# Interface replacements in a minibinder against a Falkowbacteria RNA-binding protein

The target was an RNA-binding protein from Candidatus Falkowbacteria, possibly a single domain of it.

Target sequence: MFYDLKSLLHKNIAQAGIKKQVDAVNIVALFNSLAPRVLGERLARETQALFVRDGILTIQCTSSVVMQEVCYRERAVLNALHKAVGGKAVKKMRYTT

Starting binder: SLSPEEREVLALMEKVIDDEDEAAEKELIKYFEASVKNFVKVVRRERRRAGKDSEEARRKLLRIAREMAPALVDAKAAAEAQ

All structures and binding effects here were computed, and would need confirming by experiment.

## 1. K60F+D74E

In binder helix 4, K60 lay against target T97 and D74 formed a salt bridge with target R53. The mutant ranked far lower than the starting design and was dropped. It could not be placed reliably on the target, and the effects of the two replacements could not be separated.

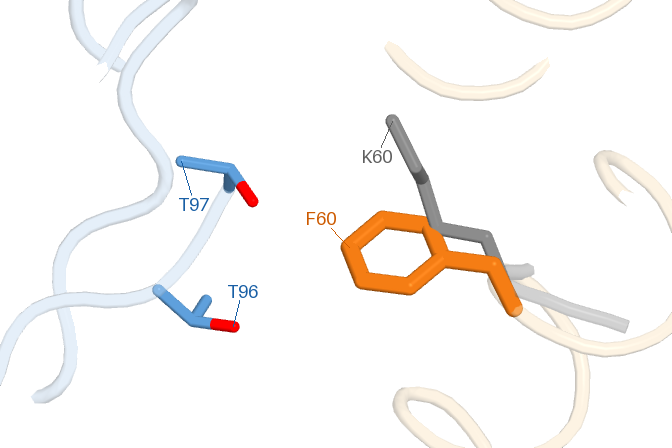
K60F overlaid on the earlier pose near target T96 and T97, with the old side chain gray, the new one orange and target residues blue. Only one of the repeated predictions is pictured each time, with dashes for its possible hydrogen bonds; the text follows the consensus of the predictions, so the two can differ.

## 2. R45Q

Binder R45, in helix 3, hydrogen-bonded to target Q60 and rested against T62. Glutamine was predicted to be tolerated, but brought no gain and was not kept. It only grazed target R45, Q48, Q60 and T62, suggesting that the arginine's contacts were dispensable at this stage.

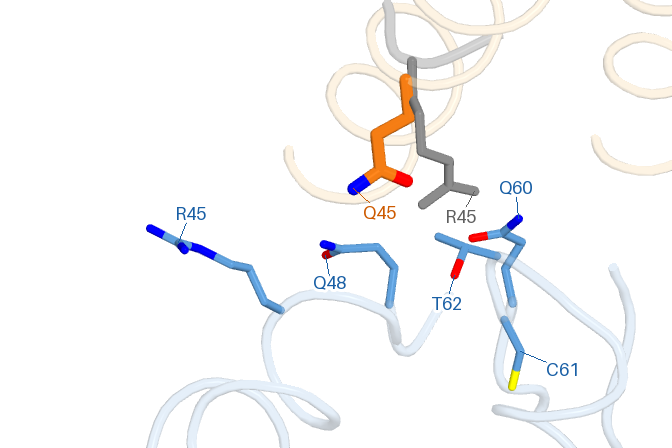
Binder R45Q beside target R45, Q48, Q60 and T62.

## 3. A34P

Near the start of binder helix 3, A34 touched target V28 and A29. The mutant was a far better predicted binder and became the best design so far.

P34 touched only V28, while binder N38 lost its hydrogen bond to target N32 and binder A81 left target I18. The contacts therefore did not explain the gain. Proline restricts the backbone and often suits a helix's first turn, so it may have steadied this segment.

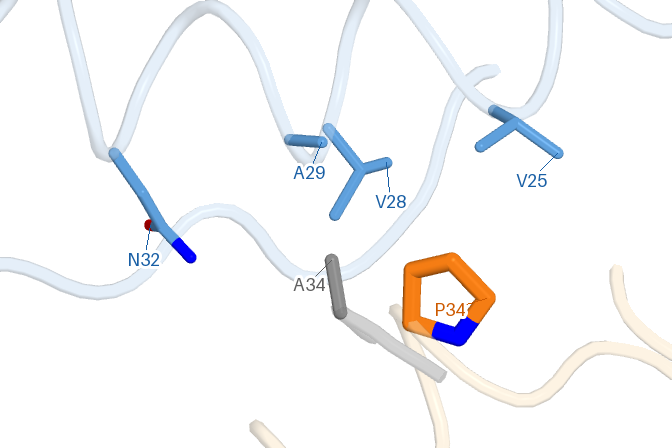
A34P with target V25, V28, A29 and N32.

## 4. P34F

The binder's new proline, resting on target V28, was replaced by phenylalanine. This mutant underperformed in silico, so proline stayed. F34 contacted target A29 instead; the bulky ring perhaps fitted this helical surface less well, and it lacked proline's backbone restraint.

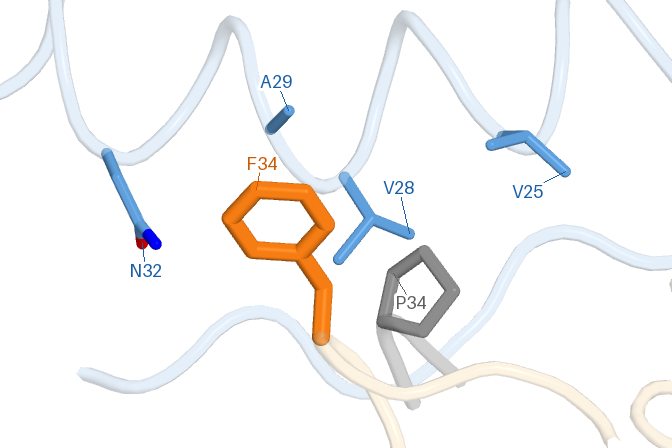
P34F with target V25, V28, A29 and N32.

## 5. R45Y+P70V+A78G

Binder R45 now hydrogen-bonded to the backbone of target R45 and touched T62. In binder helix 4, P70 brushed target R53 and A78 had no steady partner. The combination was predicted to be very damaging and was discarded. No dependable complex emerged. A lost hydrogen bond or a helix loosened by glycine could have contributed, but neither was isolated.

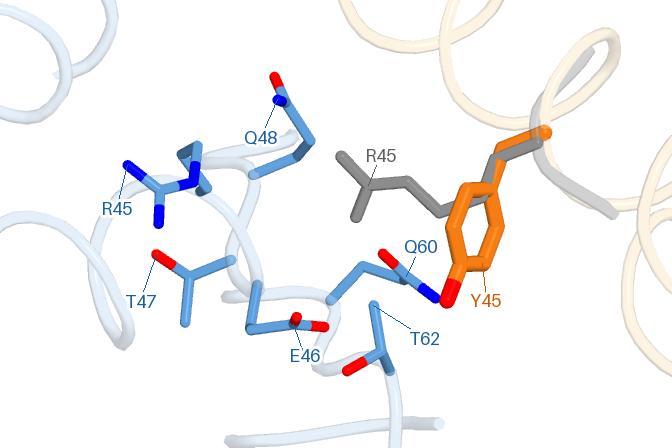
Binder R45Y overlaid on the earlier pose near target R45, Q60 and T62.

## 6. N38H+R63Y

Binder N38, in helix 3, hydrogen-bonded to the backbone of target A49, and binder R63, in helix 4, to target T96. The mutant ranked far below the best design so far and was set aside. Its binding mode was uncertain; either ring may have been a poor geometric substitute for the original polar group.

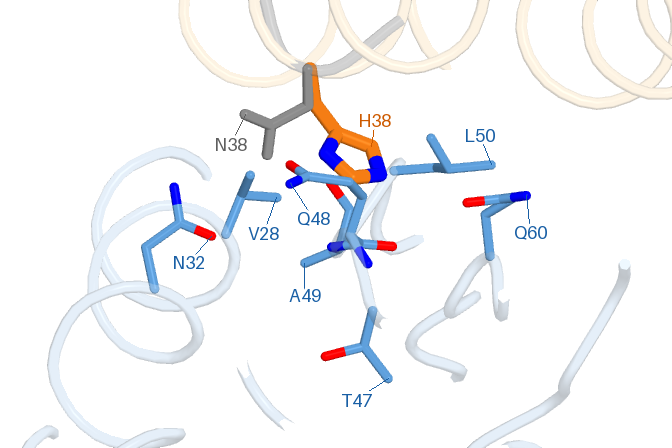
N38H overlaid on the earlier pose near target N32, Q48 and A49.

## 7. A71L

A71, in binder helix 4, sat against F51 on a target strand. Leucine made a far poorer predicted binder, and alanine was retained. The mutant had no reliable placement, plausibly because the helix approached the aromatic ring too closely to admit leucine's bulk.

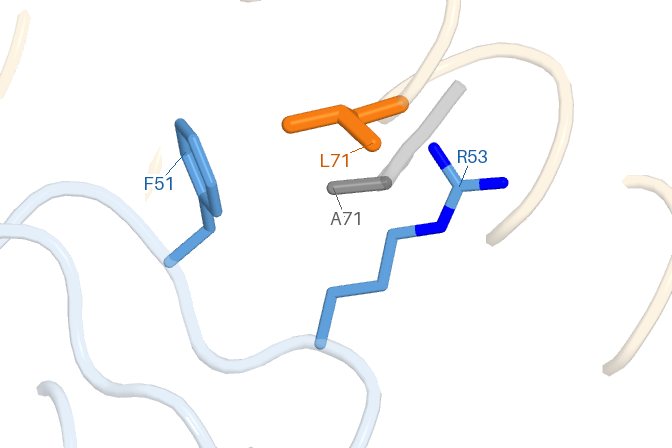
A71L beside target F51 and R53.

## 8. S35A

S35, in binder helix 3, hydrogen-bonded to the backbone of target L50. The replacement was predicted to be severely damaging and was rejected.

A35 only skimmed target V28 and L50, and binder P34 lost target V28. Binder R45 traded its backbone hydrogen bond for one to target Q60, while binder N38 regained target N32 and binder Q82 reached target V22. Since only a hydroxyl had been removed, its bond probably anchored the helix against the strand.

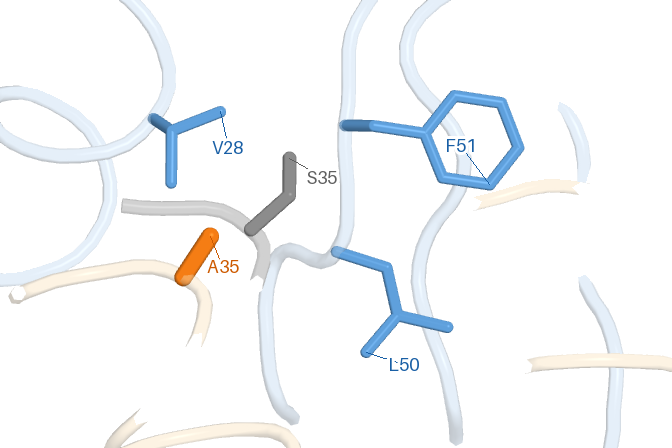
S35A with target V28, L50 and F51.

## 9. M13L+F32H+D74E

In the binder, M13 of helix 1 made no steady target contact, loop residue F32 lay on target A24 and V25, and D74 paired with target R53. The mutant outperformed the best design so far in silico, and all three replacements were carried forward.

L13 still had no steady partner. H32 hydrogen-bonded to target N26 and touched V28, and the longer E74 lay against R53 while keeping the salt bridge. Binder P34 and N38 regained target A29 and N32, respectively, while binder R63 and M68 lost target T96 and L50. Either new interface side chain may have helped. The result also made K60F the likelier culprit in mutant 1.

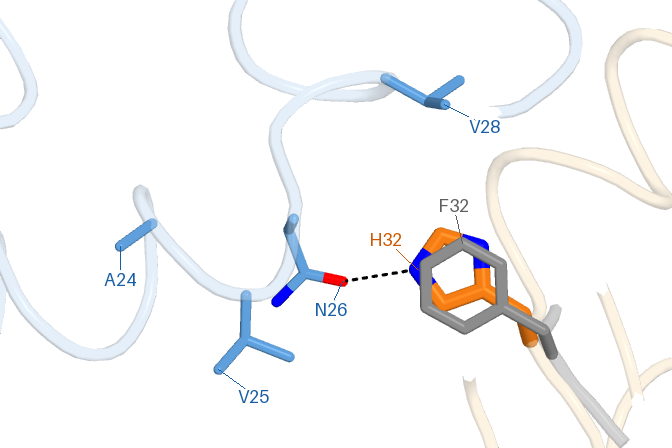
F32H among target A24, V25, N26 and V28.

## 10. P34A+S35A

Binder P34 contacted target V28 and A29, and binder S35 held the backbone of target L50. The double mutant ranked far lower and went no further. A34 kept only A29, and A35 scarcely reached V28 and L50. Given mutant 8, the missing hydroxyl may have been enough to explain the fall.

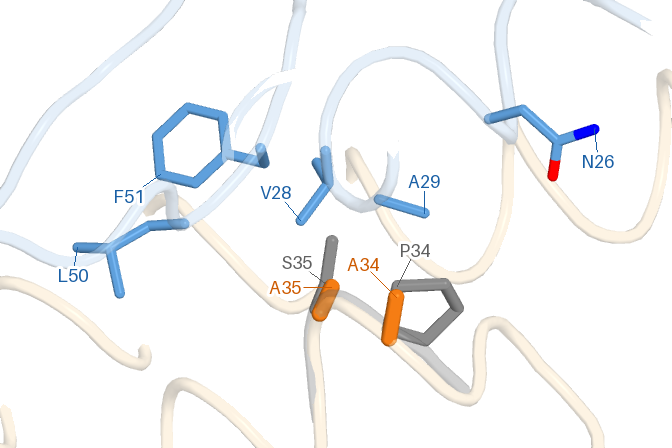
P34A+S35A near target V28, A29 and L50.

## 11. E67D+M68L

Both residues of binder helix 4 leaned on target F51, and E67 also formed a salt bridge with target R94. The result was a poorer predicted binder, which was not kept. D67 and L68 still touched F51, but the salt bridge was gone. Aspartate was probably too short to reach, although leucine's branching may also have mattered.

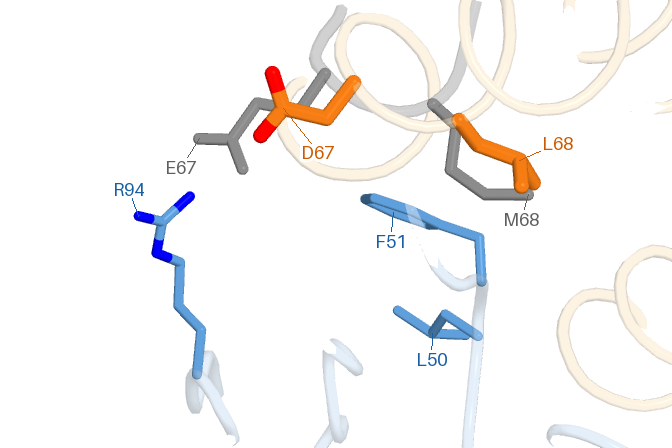
E67D+M68L with target L50, F51 and R94.

## 12. N38S+E46A

Binder N38 touched target Q48 and hydrogen-bonded to target N32 and the A49 backbone. Further along helix 3, binder E46 only brushed target Q60. The pair was predicted to be advantageous, giving a new best design so far.

S38 kept the asparagine's contacts and added a hydrogen bond to Q48, while A46 had no steady partner. Binder R49 gained a salt bridge with target E46, and binder K60 left target T97. The compact serine may have fitted better, or removing a negative charge may have freed R49 to pair with the target.

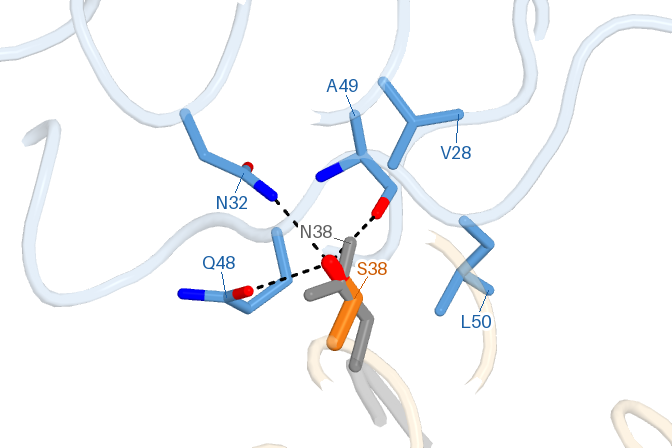
N38S among target N32, Q48, A49 and L50.

## 13. H32N+P34A

Binder H32 now lay against target V25 and hydrogen-bonded to its backbone, while binder P34 touched target V28 and A29. The mutant ranked about level and was not adopted. Binder N32 only grazed target A24 and V25, whereas A34 kept proline's contacts. Proline's earlier advantage thus seemed to depend on context, unless the asparagine had offset its loss.

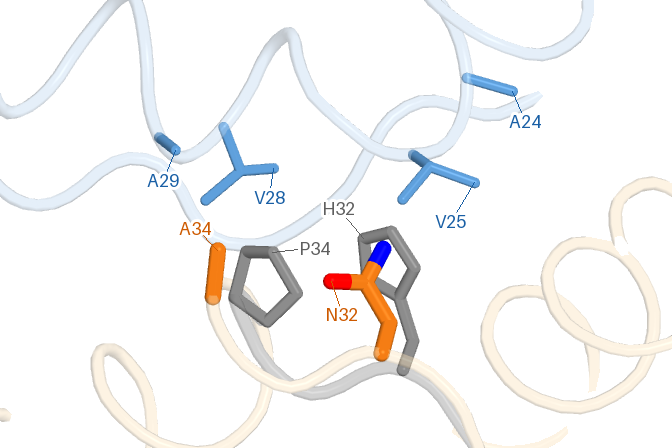
H32N+P34A near target A24, V25, V28 and A29.

## 14. M68Q

Binder M68 rested on target F51. With glutamine there, the design underperformed badly in silico, so methionine stayed. No trustworthy complex was obtained. The two side chains are similar in length, so the likely problem was placing a polar amide in a hydrophobic contact.

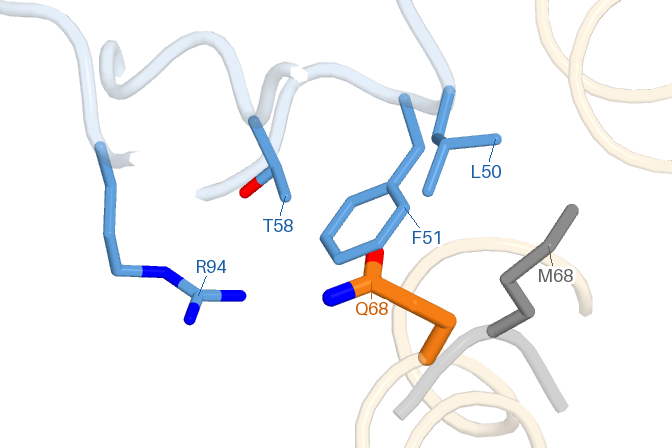
M68Q overlaid on the earlier pose near target L50, F51, T58 and R94.

## 15. A79V

Late in binder helix 4, A79 made a backbone hydrogen bond to target Q21. Valine was predicted to be tolerated, leaving the best design so far unchanged. V79 lightly touched target V25, and extra bulk at this edge apparently offered little.

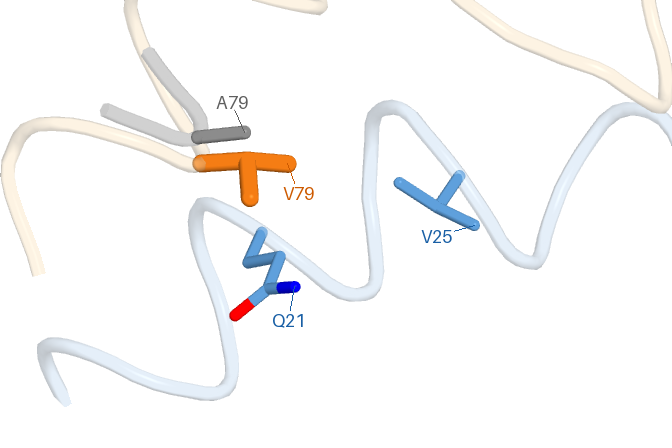
A79V beside target Q21 and V25.

## 16. R45E

Binder R45 hydrogen-bonded to target Q60 and the backbone of target R45, and lay against T62. The charge reversal ranked far lower and was discarded. It yielded no reliable pose. Because glutamine had been tolerated earlier, negative charge was the likelier cause than lost contacts, perhaps through repulsion from nearby target E46.

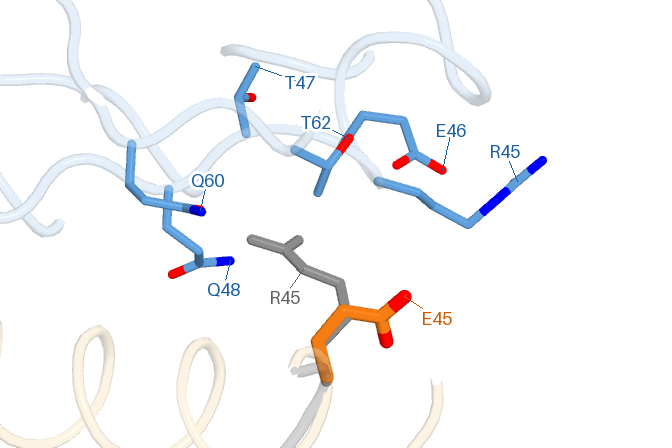
Binder R45E overlaid on the earlier pose near target R45, E46, Q60 and T62.

## 17. V42I+R45E+E67R

Binder V42, in helix 3, sat against target Q48 and Q60. Binder R45 engaged target R45, Q60 and T62, and binder E67 touched target F51 and paired with R94. This mutant was a far poorer predicted binder and was dropped. It could not be docked with confidence. R45E alone could have accounted for that; R67 may also have repelled R94, and the effect of V42I remained unknown.

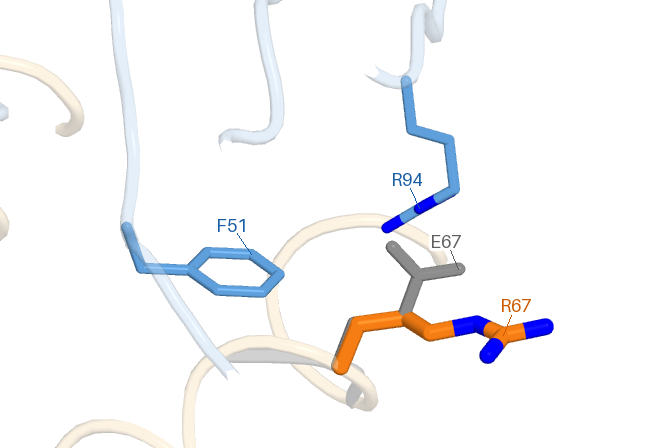
E67R overlaid on the earlier pose near target F51 and R94.

## The final design and what the predictions favored

Mutant 12 was the overall best, carrying M13L+F32H+A34P+N38S+E46A+D74E. It ranked far higher than the start, and its interface was predicted with confidence.

Final binder: SLSPEEREVLALLEKVIDDEDEAAEKELIKYHEPSVKSFVKVVRRARRRAGKDSEEARRKLLRIAREMAPALVEAKAAAEAQ

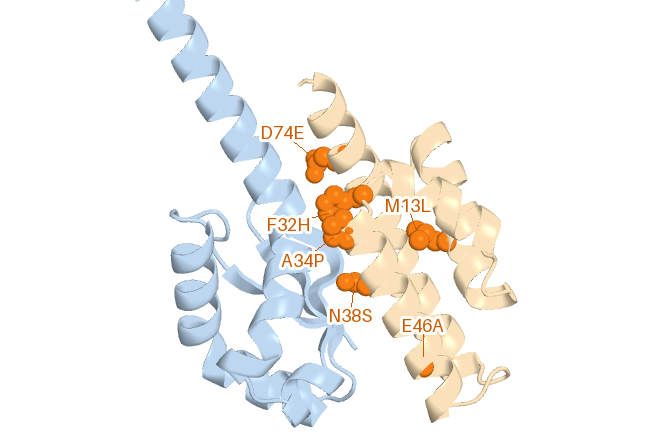
The final complex, with the target pale blue, the binder pale orange and side chains that differ from the start as orange spheres.

The predictions favored small polar side chains on binder helix 3 that could hydrogen-bond to the target's strand backbone: S35 to L50, and S38 to A49, with further bonds to target N32 and Q48. Against target V28 and A29, binder position 34 did best with a compact residue; proline gave a large gain, though alanine later matched it alongside H32N. Nearby, binder H32 met target V25. Further along, binder V42 lay on target Q48 and Q60, binder position 45 suited arginine or, early on, glutamine, and binder R49 paired with target E46.

On binder helix 4, the predictions favored a hydrophobic M68 and a small A71 against target F51, flanked by glutamates 67 and 74 reaching target R94 and R53. H32, S38 and E74 each arrived with other replacements, so their individual contributions remained unresolved.

The clearest things to avoid in the binder, each predicted to be damaging alone, were removing the hydroxyl at 35, or introducing phenylalanine at 34, glutamate at 45, a polar amide at 68 or leucine's bulk at 71.